Reshaping an antibody against an SCP2 domain

Our target is an SCP2 domain-containing protein from Triparma laevis: MAQQLTTEEIFQHIEETVKSTPGLKKKFPGILVLKVSDSESSLTIDVPKLTTSRTPHPKPNLTITLSSSILLKIFNGTLKPQAAFMKKLIKIEGRLGLAMKFQGIVGEVRKRLKSRL

We start from this antibody Fv, numbered sequentially along each chain, with H: and L: marking heavy and light residues and target residues left unprefixed: VH: DVQLQESGPSLVKPSQTLSLTCSVTGDSITSEAWSWIRKFPGNRLEYMGFVAIDGGSYYNPSLKSRISITRDTSKNQYYLDLNSVTTEDTATYYCANLPRPYWGQGTLVTVSA VL: DIVLTQSPATLSVTPGNSVSLSCRASQSINRNLHWYQQKSHESPRLLIKYASERASGIPSRFSGSGSGTDFTLSINSVETEDFGMYFCQQGYGNLRTFGGGTKLEIK

In silico complex, binder last:
């Protein structure tokens, strides 16, 4: 049985991945804010600096808004980010070219999750 | 800059409903989650609940039978309704966005006969 | 839900001395623990986020440490402006909660 991850656990895995994966700079060259539409949670992912923050960045290059359930499906691999976009399960604001690279972040986080299982 | 301002009555009688408004300027009410927090006379803070980006409301279980948090996107405001108040609901009430953070100035509501 | 227990309830200190305030969580909350200061008639002010990160504009005499269930706010060389209430707050659970507070007062 696959473990159900909470939004907080997913965010912690993202934070750990960003800090430990310098190669992410080439996969996603920008500042992403994730907003969870059914909670108070948000995460700033500053890939150029390889840092994260729970304070929403005032001028991100991309903002993605999604429910906690869609966040889980994307990060446990049962839903691809592109499919979520096409089904209007995520809201995207900002640079569309960078939105296409969101899978790069998802992929690195999922690699780290699998190695810990 | 984002500013939050509470408004409403300063005195409410027991068994009535306490109703407060938070007016938000400098940000869209639909871009963030917004919460209510109260401070009791003994300086204890209680997180009451919030309205999420999707418009859903989430409440402290100790209050969930009495509390309603709603928003009006056309006025850029959100609201607290607390039913069946007693003197133990006397507190300073704050509207807030904790992640940034932003806090209102707070409004004292006294529940007294 | 997640209970935060702060100790001591009151801490008396002479300005210039250092103090430590404790916050204990009823379950592991990893680093999702935040510290607020509240002076009389003011809104709470965020000091430390995520256990150890100072918020913008917060003097370096404030520091935080801990992970899991036990957390500490340290104030090195307390200044007269530091007196007031201190609260911890967790954001790990579905609903945020506050600790009962520690009053920092002049000795």
């Amino acid at each position: 049985m696959a473990q159900q991850l909470t939004t907080e656990e997913i965010f912690q895995h993202i934070e750990e991945t960003v800090k430990s994966t310098p190669g992410l700079k080439k996969k996603f060259p920008g500042i992403l804010v994730l907003k969870v539409s059914d909670s108070e949670s948000s995460l700033t992912i500053d890939v150029p600096k390889l840092t994260t923050s729970r304070t929403p960045h005032p001028k991100p290059n991309l903002t993605i808004t999604l429910s906690s359930s869609i966040l889980l499906k994307i990060f446990n691999g049962t839903l691809k980010p592109q499919a979520a976009f096409m089904k209007k399960l995520i809201k995207i604001e900002g640079r569309l070219g960078l939105a296409m690279k969101f899978q790069g972040i998802v992929g690195e986080v999922r690699k780290r999750l699998k190695s810990r299982l | 800059d984002v500013q939050l301002q509470e408004s409403g009555p300063s005195l409410v009688k027991p068994s009535q409903t306490l109703s407060l408004t938070c007016s938000v300027t400098g940000d869209s009410i639909t871009s963030e989650a917004w919460s209510w927090i109260r401070k009791f006379p003994g300086n204890r803070l209680e997180y009451m609940g919030f309205v999420a980006i999707d418009g859903g409301s989430y409440y402290n279980p100790s209050l969930k039978s009495r509390i309603s948090i709603t928003r009006d996107t056309s006025k850029n405001q959100y609201y607290l309704d607390l039913n069946s108040v007693t003197t133990e609901d006397t507190a300073t009430y704050y509207c807030a966005n904790l992640p940034r953070p932003y806090w209102g100035q707070g409004t004292l509501v006294t529940v007294s006969a | 839900d997640i209970v935060l227990t702060q100790s001591p309830a009151t801490l008396s200190v002479t300005p210039g001395n250092s103090v430590s305030l404790s916050c204990r969580a009823s379950q592991s909350i990893n680093r999702n623990l935040h510290w607020y200061q509240q002076k009389s008639h003011e809104s709470p002010r965020l000091l430390i986020k995520y256990a150890s990160e100072r918020a913008s504009g917060i003097p370096s005499r404030f520091s935080g440490s801990g992970s899991g269930t036990d957390f500490t706010l340290s104030i090195n060389s307390v200044e007269t402006e530091d007196f007031g209430m201190y609260f911890c707050q967790q954001g790990y659970g579905n609903l945020r909660t506050f600790g009962g507070g520690t009053k920092l007062e002049i000795k």

All the structures and binding effects here are predicted by computer, and none is measured in a laboratory.

Trial 1 is H:G56->N, in CDR-H2. This mutant should bind the target more avidly than the running best, our starting design. Neither glycine nor asparagine holds a steady contact, and two hydrogen bonds disappear elsewhere, L:N30 to Q12 and L:K49 to T55. The contacts do not explain the gain, but we carry the substitution forward.

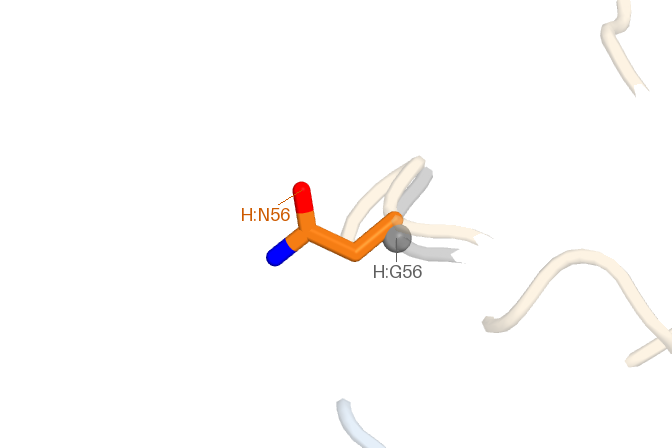
H:G56->N, with no target residue near enough to draw; in these close-ups old side chains are gray, new ones orange and target residues blue. These views use one predicted model apiece and draw its polar contacts as dashes; the text goes by what most predictions agree on, which may be fewer bonds.

Trial 2 is H:F50->Q + H:P99->V. Carrying these, the antibody is probably a far weaker binder than the running best. The phenylalanine in CDR-H2 lies against S39 and E40 in a target loop, whereas glutamine reaches only E40. In CDR-H3, valine rests on E40 and P56 but lacks proline's backbone hydrogen bond to T55. E40 trades its hydrogen bond with H:Y47 for one with H:S35, and the light chain gains polar contacts with Q12 and E15. Losing the broad aromatic face may be costly, though either substitution could be responsible.

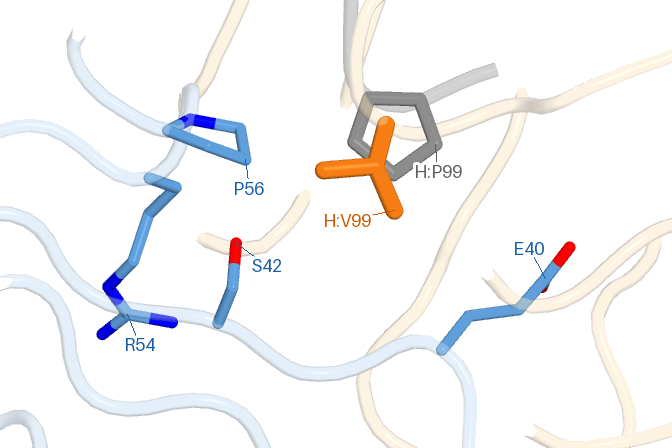
H:P99->V, with target residues E40, S42, R54 and P56.

For trial 3, H:S35->D in CDR-H1, the prediction is a large regression from the running best. Serine just grazes E40, and with aspartate the antibody cannot be placed reliably on the target. The likely reason is repulsion, since we have put one carboxylate beside another.

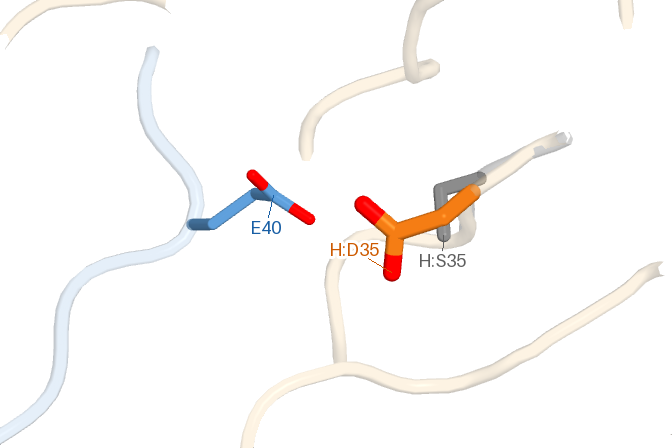
H:S35->D, overlaid on the earlier design's pose, with target residue E40.

In trial 4, the H:F50->Y + H:A52->W mutant should bind much less avidly than the running best. The original CDR-H2 pair fits against D38, S39 and E40, while the new pair yields no trustworthy arrangement. Both side chains grow, alanine enormously, so crowding against this loop is a reasonable guess.

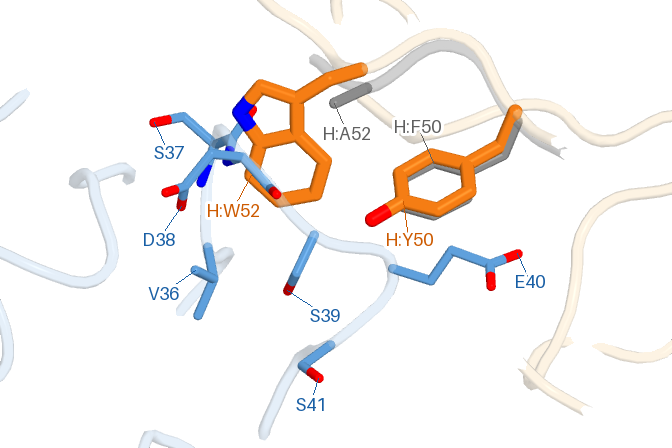
H:F50->Y + H:A52->W, overlaid on the earlier design's pose, with target residues V36 through S41.

Trial 5 brings L:R96->K, in CDR-L3, and the binder is probably little different from the running best. Arginine both leans on E40 and forms a salt bridge with it. Lysine keeps just the salt bridge, which suggests that the positive charge is what counts. We stay with arginine.

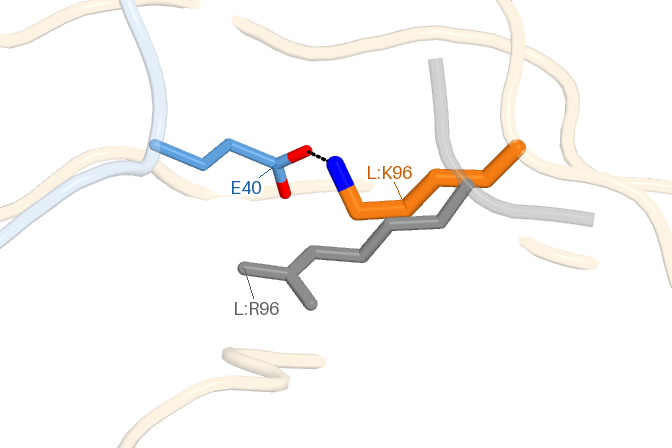
L:R96->K, with target residue E40.

Trial 6, H:I53->Q + H:Y58->N, is a large predicted step back from the running best. Isoleucine in CDR-H2 nestles against K35, S37 and T65, and its backbone hydrogen-bonds to that of S37. Glutamine preserves all this except the contact with T65. Asparagine, meanwhile, loses tyrosine's light touch on D38. Giving up nonpolar surface at both positions may explain the drop, but we cannot divide it between them.

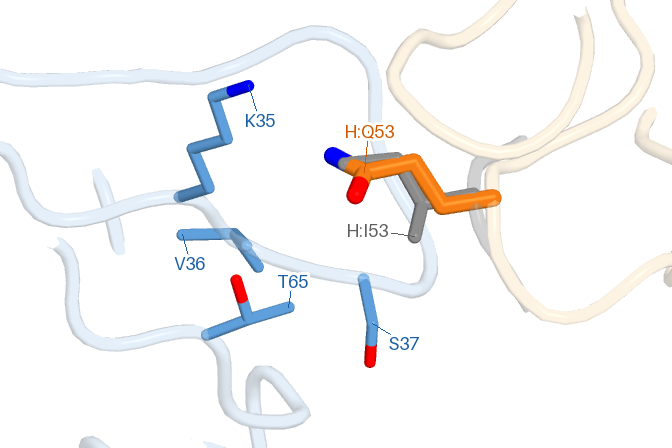
H:I53->Q, with target residues K35, V36, S37 and T65.

In trial 7, the H:I53->L + H:D54->L mutant should bind far less avidly than the running best. Both original residues make backbone hydrogen bonds to S37, and the aspartate also sits against S37 and D38. With two leucines, the position of the antibody becomes uncertain. Side chains can influence the backbone shape that such bonds require, so this pair may disturb the turn of CDR-H2.

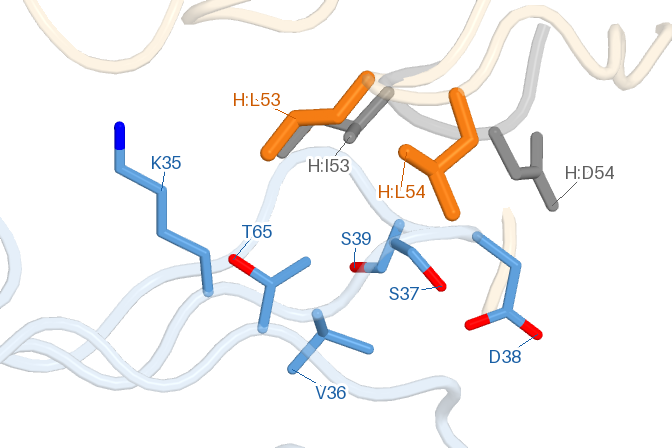
H:I53->L + H:D54->L, with target residues K35 through S39 and T65.

Trial 8 is H:I53->L + H:P99->L, probably a weaker binder than the running best. H:L53 keeps the backbone bond to S37 but, like glutamine, misses T65, so isoleucine's shape may matter beyond its being nonpolar. H:L99 keeps the backbone bond to T55 and adds contact with E40. Elsewhere, L:N30 engages Q12 and H:R100 no longer sits near the like-charged K35, but the salt bridge from H:E32 to K35 is lost. Neither substitution is tested alone.

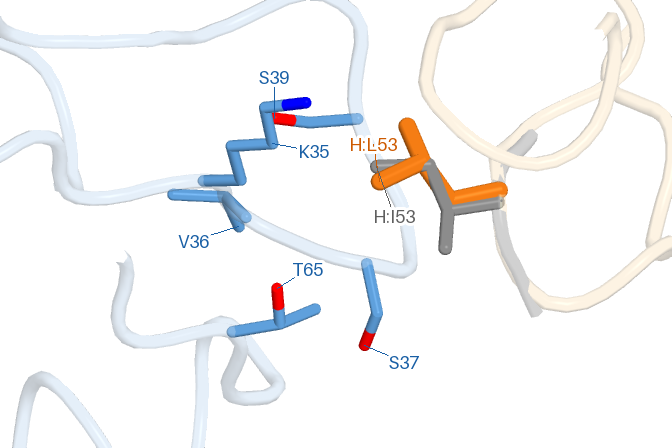
H:I53->L, with target residues K35, V36, S37, S39 and T65.

For trial 9, H:Y58->F + L:Y92->F, we have a predicted regression from the running best. Each tyrosine loses only its hydroxyl, yet neither phenylalanine holds a steady contact. Gone are the slight touch on D38 and the CDR-L3 contact with E8, on a target helix, although L:K49 regains its bond to T55. A polar tip may suit these acidic neighbors better than a bare ring does.

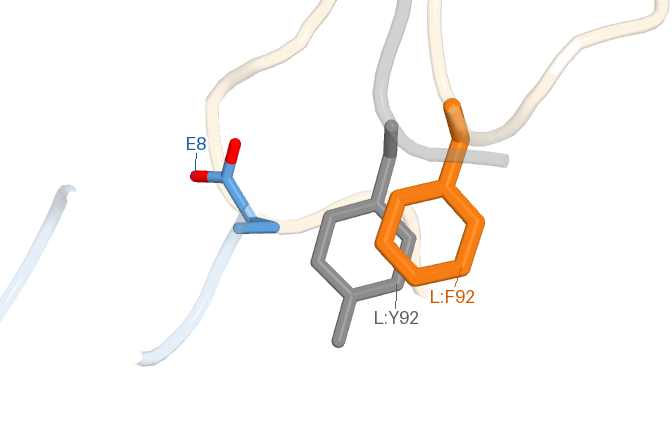
L:Y92->F, with target residue E8.

In trial 10, the H:A33->Y + H:P99->R mutant should bind much less avidly than the running best. Alanine in CDR-H1 tucks against E40, and proline bonds to T55 through its backbone. The variant has no dependable binding geometry. Arginine might seem a good match for nearby E40, but two large side chains probably ask for more room than there is.

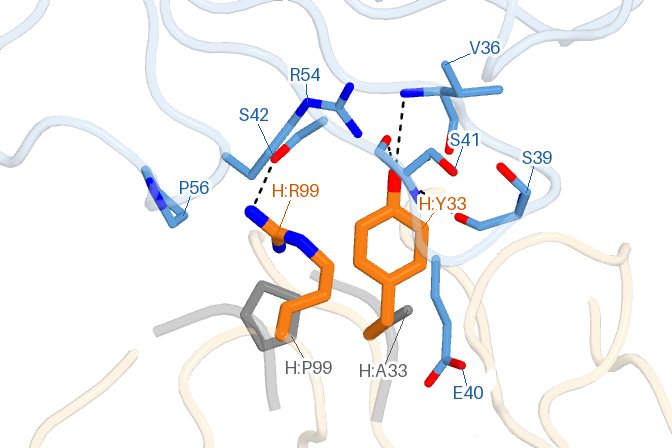
H:A33->Y + H:P99->R, with target residues including S39, E40, R54 and P56.

Trial 11 is H:S31->E + H:A52->Y, probably a far weaker binder than the running best. Serine's backbone hydrogen-bonds to K35 on a target strand, and alanine touches D38. After the change, we cannot say with confidence where the antibody sits. Again a big aromatic at H:A52 accompanies a large drop, which points toward crowding, though each time it comes with a second substitution.

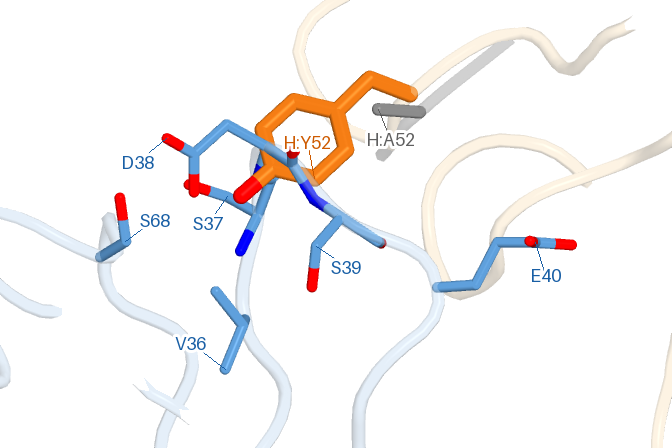
H:A52->Y, overlaid on the earlier design's pose, with target residues V36 through E40 and S68.

Trial 12, L:N32->A + L:Y50->T, is a predicted improvement on the running best. Asparagine in CDR-L1 only brushes E8 and R54, whereas alanine settles against E8. In CDR-L2, threonine gives up most of tyrosine's contact with R54. Hydrogen bonds form from L:K49 to T55 and from L:Y92 to E9, while H:P99 loses its bond to T55 and H:R100 is no longer close to K35. Smaller side chains may let the light chain seat itself better, and we carry both forward.

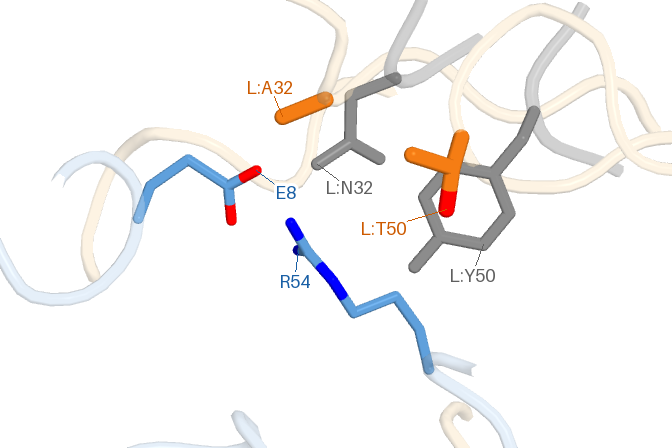
L:N32->A + L:Y50->T, with target residues E8 and R54.

In trial 13, the H:F50->I + H:L98->D mutant should bind far less avidly than the running best. Phenylalanine now spans D38, S39 and E40, and leucine in CDR-H3 skims E40. The variant cannot be positioned with any certainty. We have removed the ring and brought another acid near E40, and either could plausibly account for the loss.

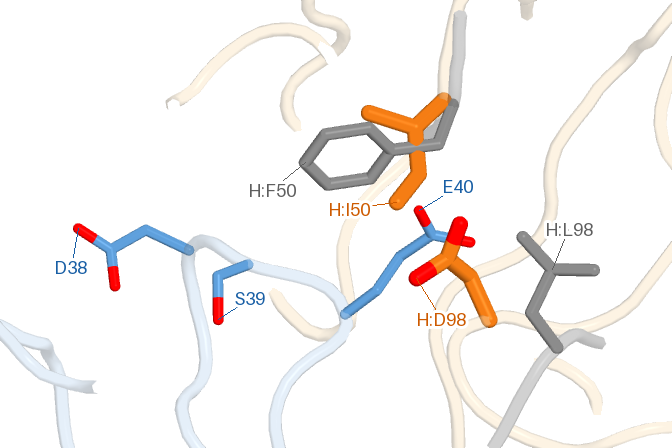
H:F50->I + H:L98->D, overlaid on the earlier design's pose, with target residues D38, S39 and E40.

Trial 14 is H:P101->D + L:G91->Y, probably a stronger binder than the running best. Glycine in CDR-L3 scarcely reaches E8, but tyrosine lies against both E8 and R54, and L:R31 gains a salt bridge with E15. Neither residue at H:101 holds a steady contact. The ring filling empty space is the more visible explanation, but the aspartate could help indirectly. We keep both.

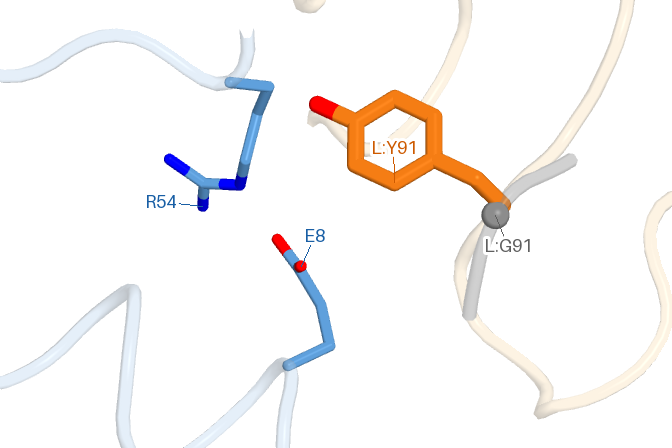
L:G91->Y, with target residues E8 and R54.

For trial 15, H:Y58->H + L:R96->E, the prediction is a large regression from the running best. Tyrosine rests on D38 and arginine pairs with E40, while the variant gives no reliable picture of the complex. Since lysine is tolerated at L:96, reversing the charge opposite E40 is the natural suspect, though the histidine may contribute.

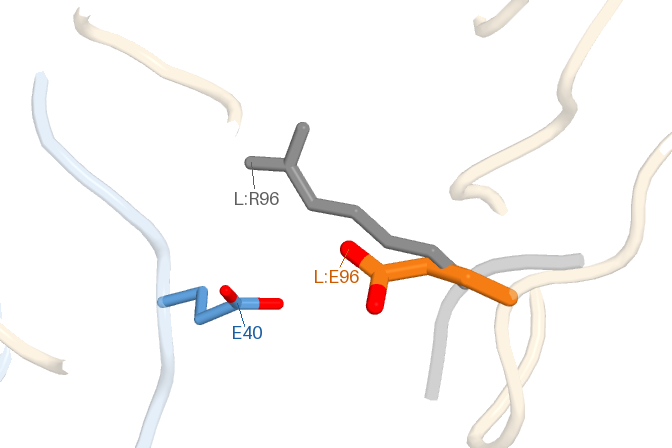
L:R96->E, overlaid on the earlier design's pose, with target residue E40.

Our best design therefore comes from trial 14 and carries H:G56->N + H:P101->D + L:N32->A + L:Y50->T + L:G91->Y. It is predicted to bind far better than the start, with a confidently modelled interface: VH: DVQLQESGPSLVKPSQTLSLTCSVTGDSITSEAWSWIRKFPGNRLEYMGFVAIDGNSYYNPSLKSRISITRDTSKNQYYLDLNSVTTEDTATYYCANLPRDYWGQGTLVTVSA VL: DIVLTQSPATLSVTPGNSVSLSCRASQSINRALHWYQQKSHESPRLLIKTASERASGIPSRFSGSGSGTDFTLSINSVETEDFGMYFCQQYYGNLRTFGGGTKLEIK

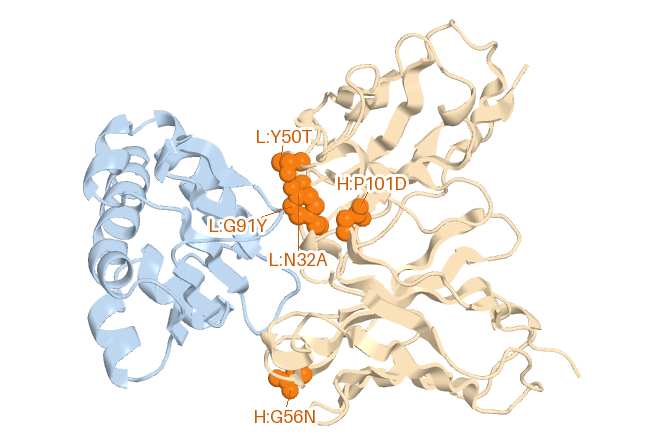
The final complex, with the target pale blue, the binder pale orange and side chains that differ from the start as orange spheres.

So what does this target want? The predictions favor a close fit around its loop from S37 to E40. E40 takes a positive charge at L:96 and hydrogen bonds from the hydroxyls of H:S35 and H:Y47. Around them, the favored designs keep phenylalanine at H:50, tyrosine at H:58 and small alanines at H:33 and H:52. H:I53 and H:D54 hold S37 backbone to backbone, with isoleucine also reaching T65, while H:S31 and the acidic H:E32 engage K35.

On the light chain, the predictions favor small residues at L:32 and L:50, with tyrosines at L:91 and L:92 against E8, E9 and R54. L:R31 supplies a positive charge for E15, and L:K49 hydrogen-bonds to S53 and T55, next to where H:P99 and H:R100 cover P56. The predictions argue against acids near E40, bulk in place of the two heavy-chain alanines, and replacing H:F50 or H:I53. Only the warning about acids has a lone substitution behind it, so treat the others as likely rather than settled.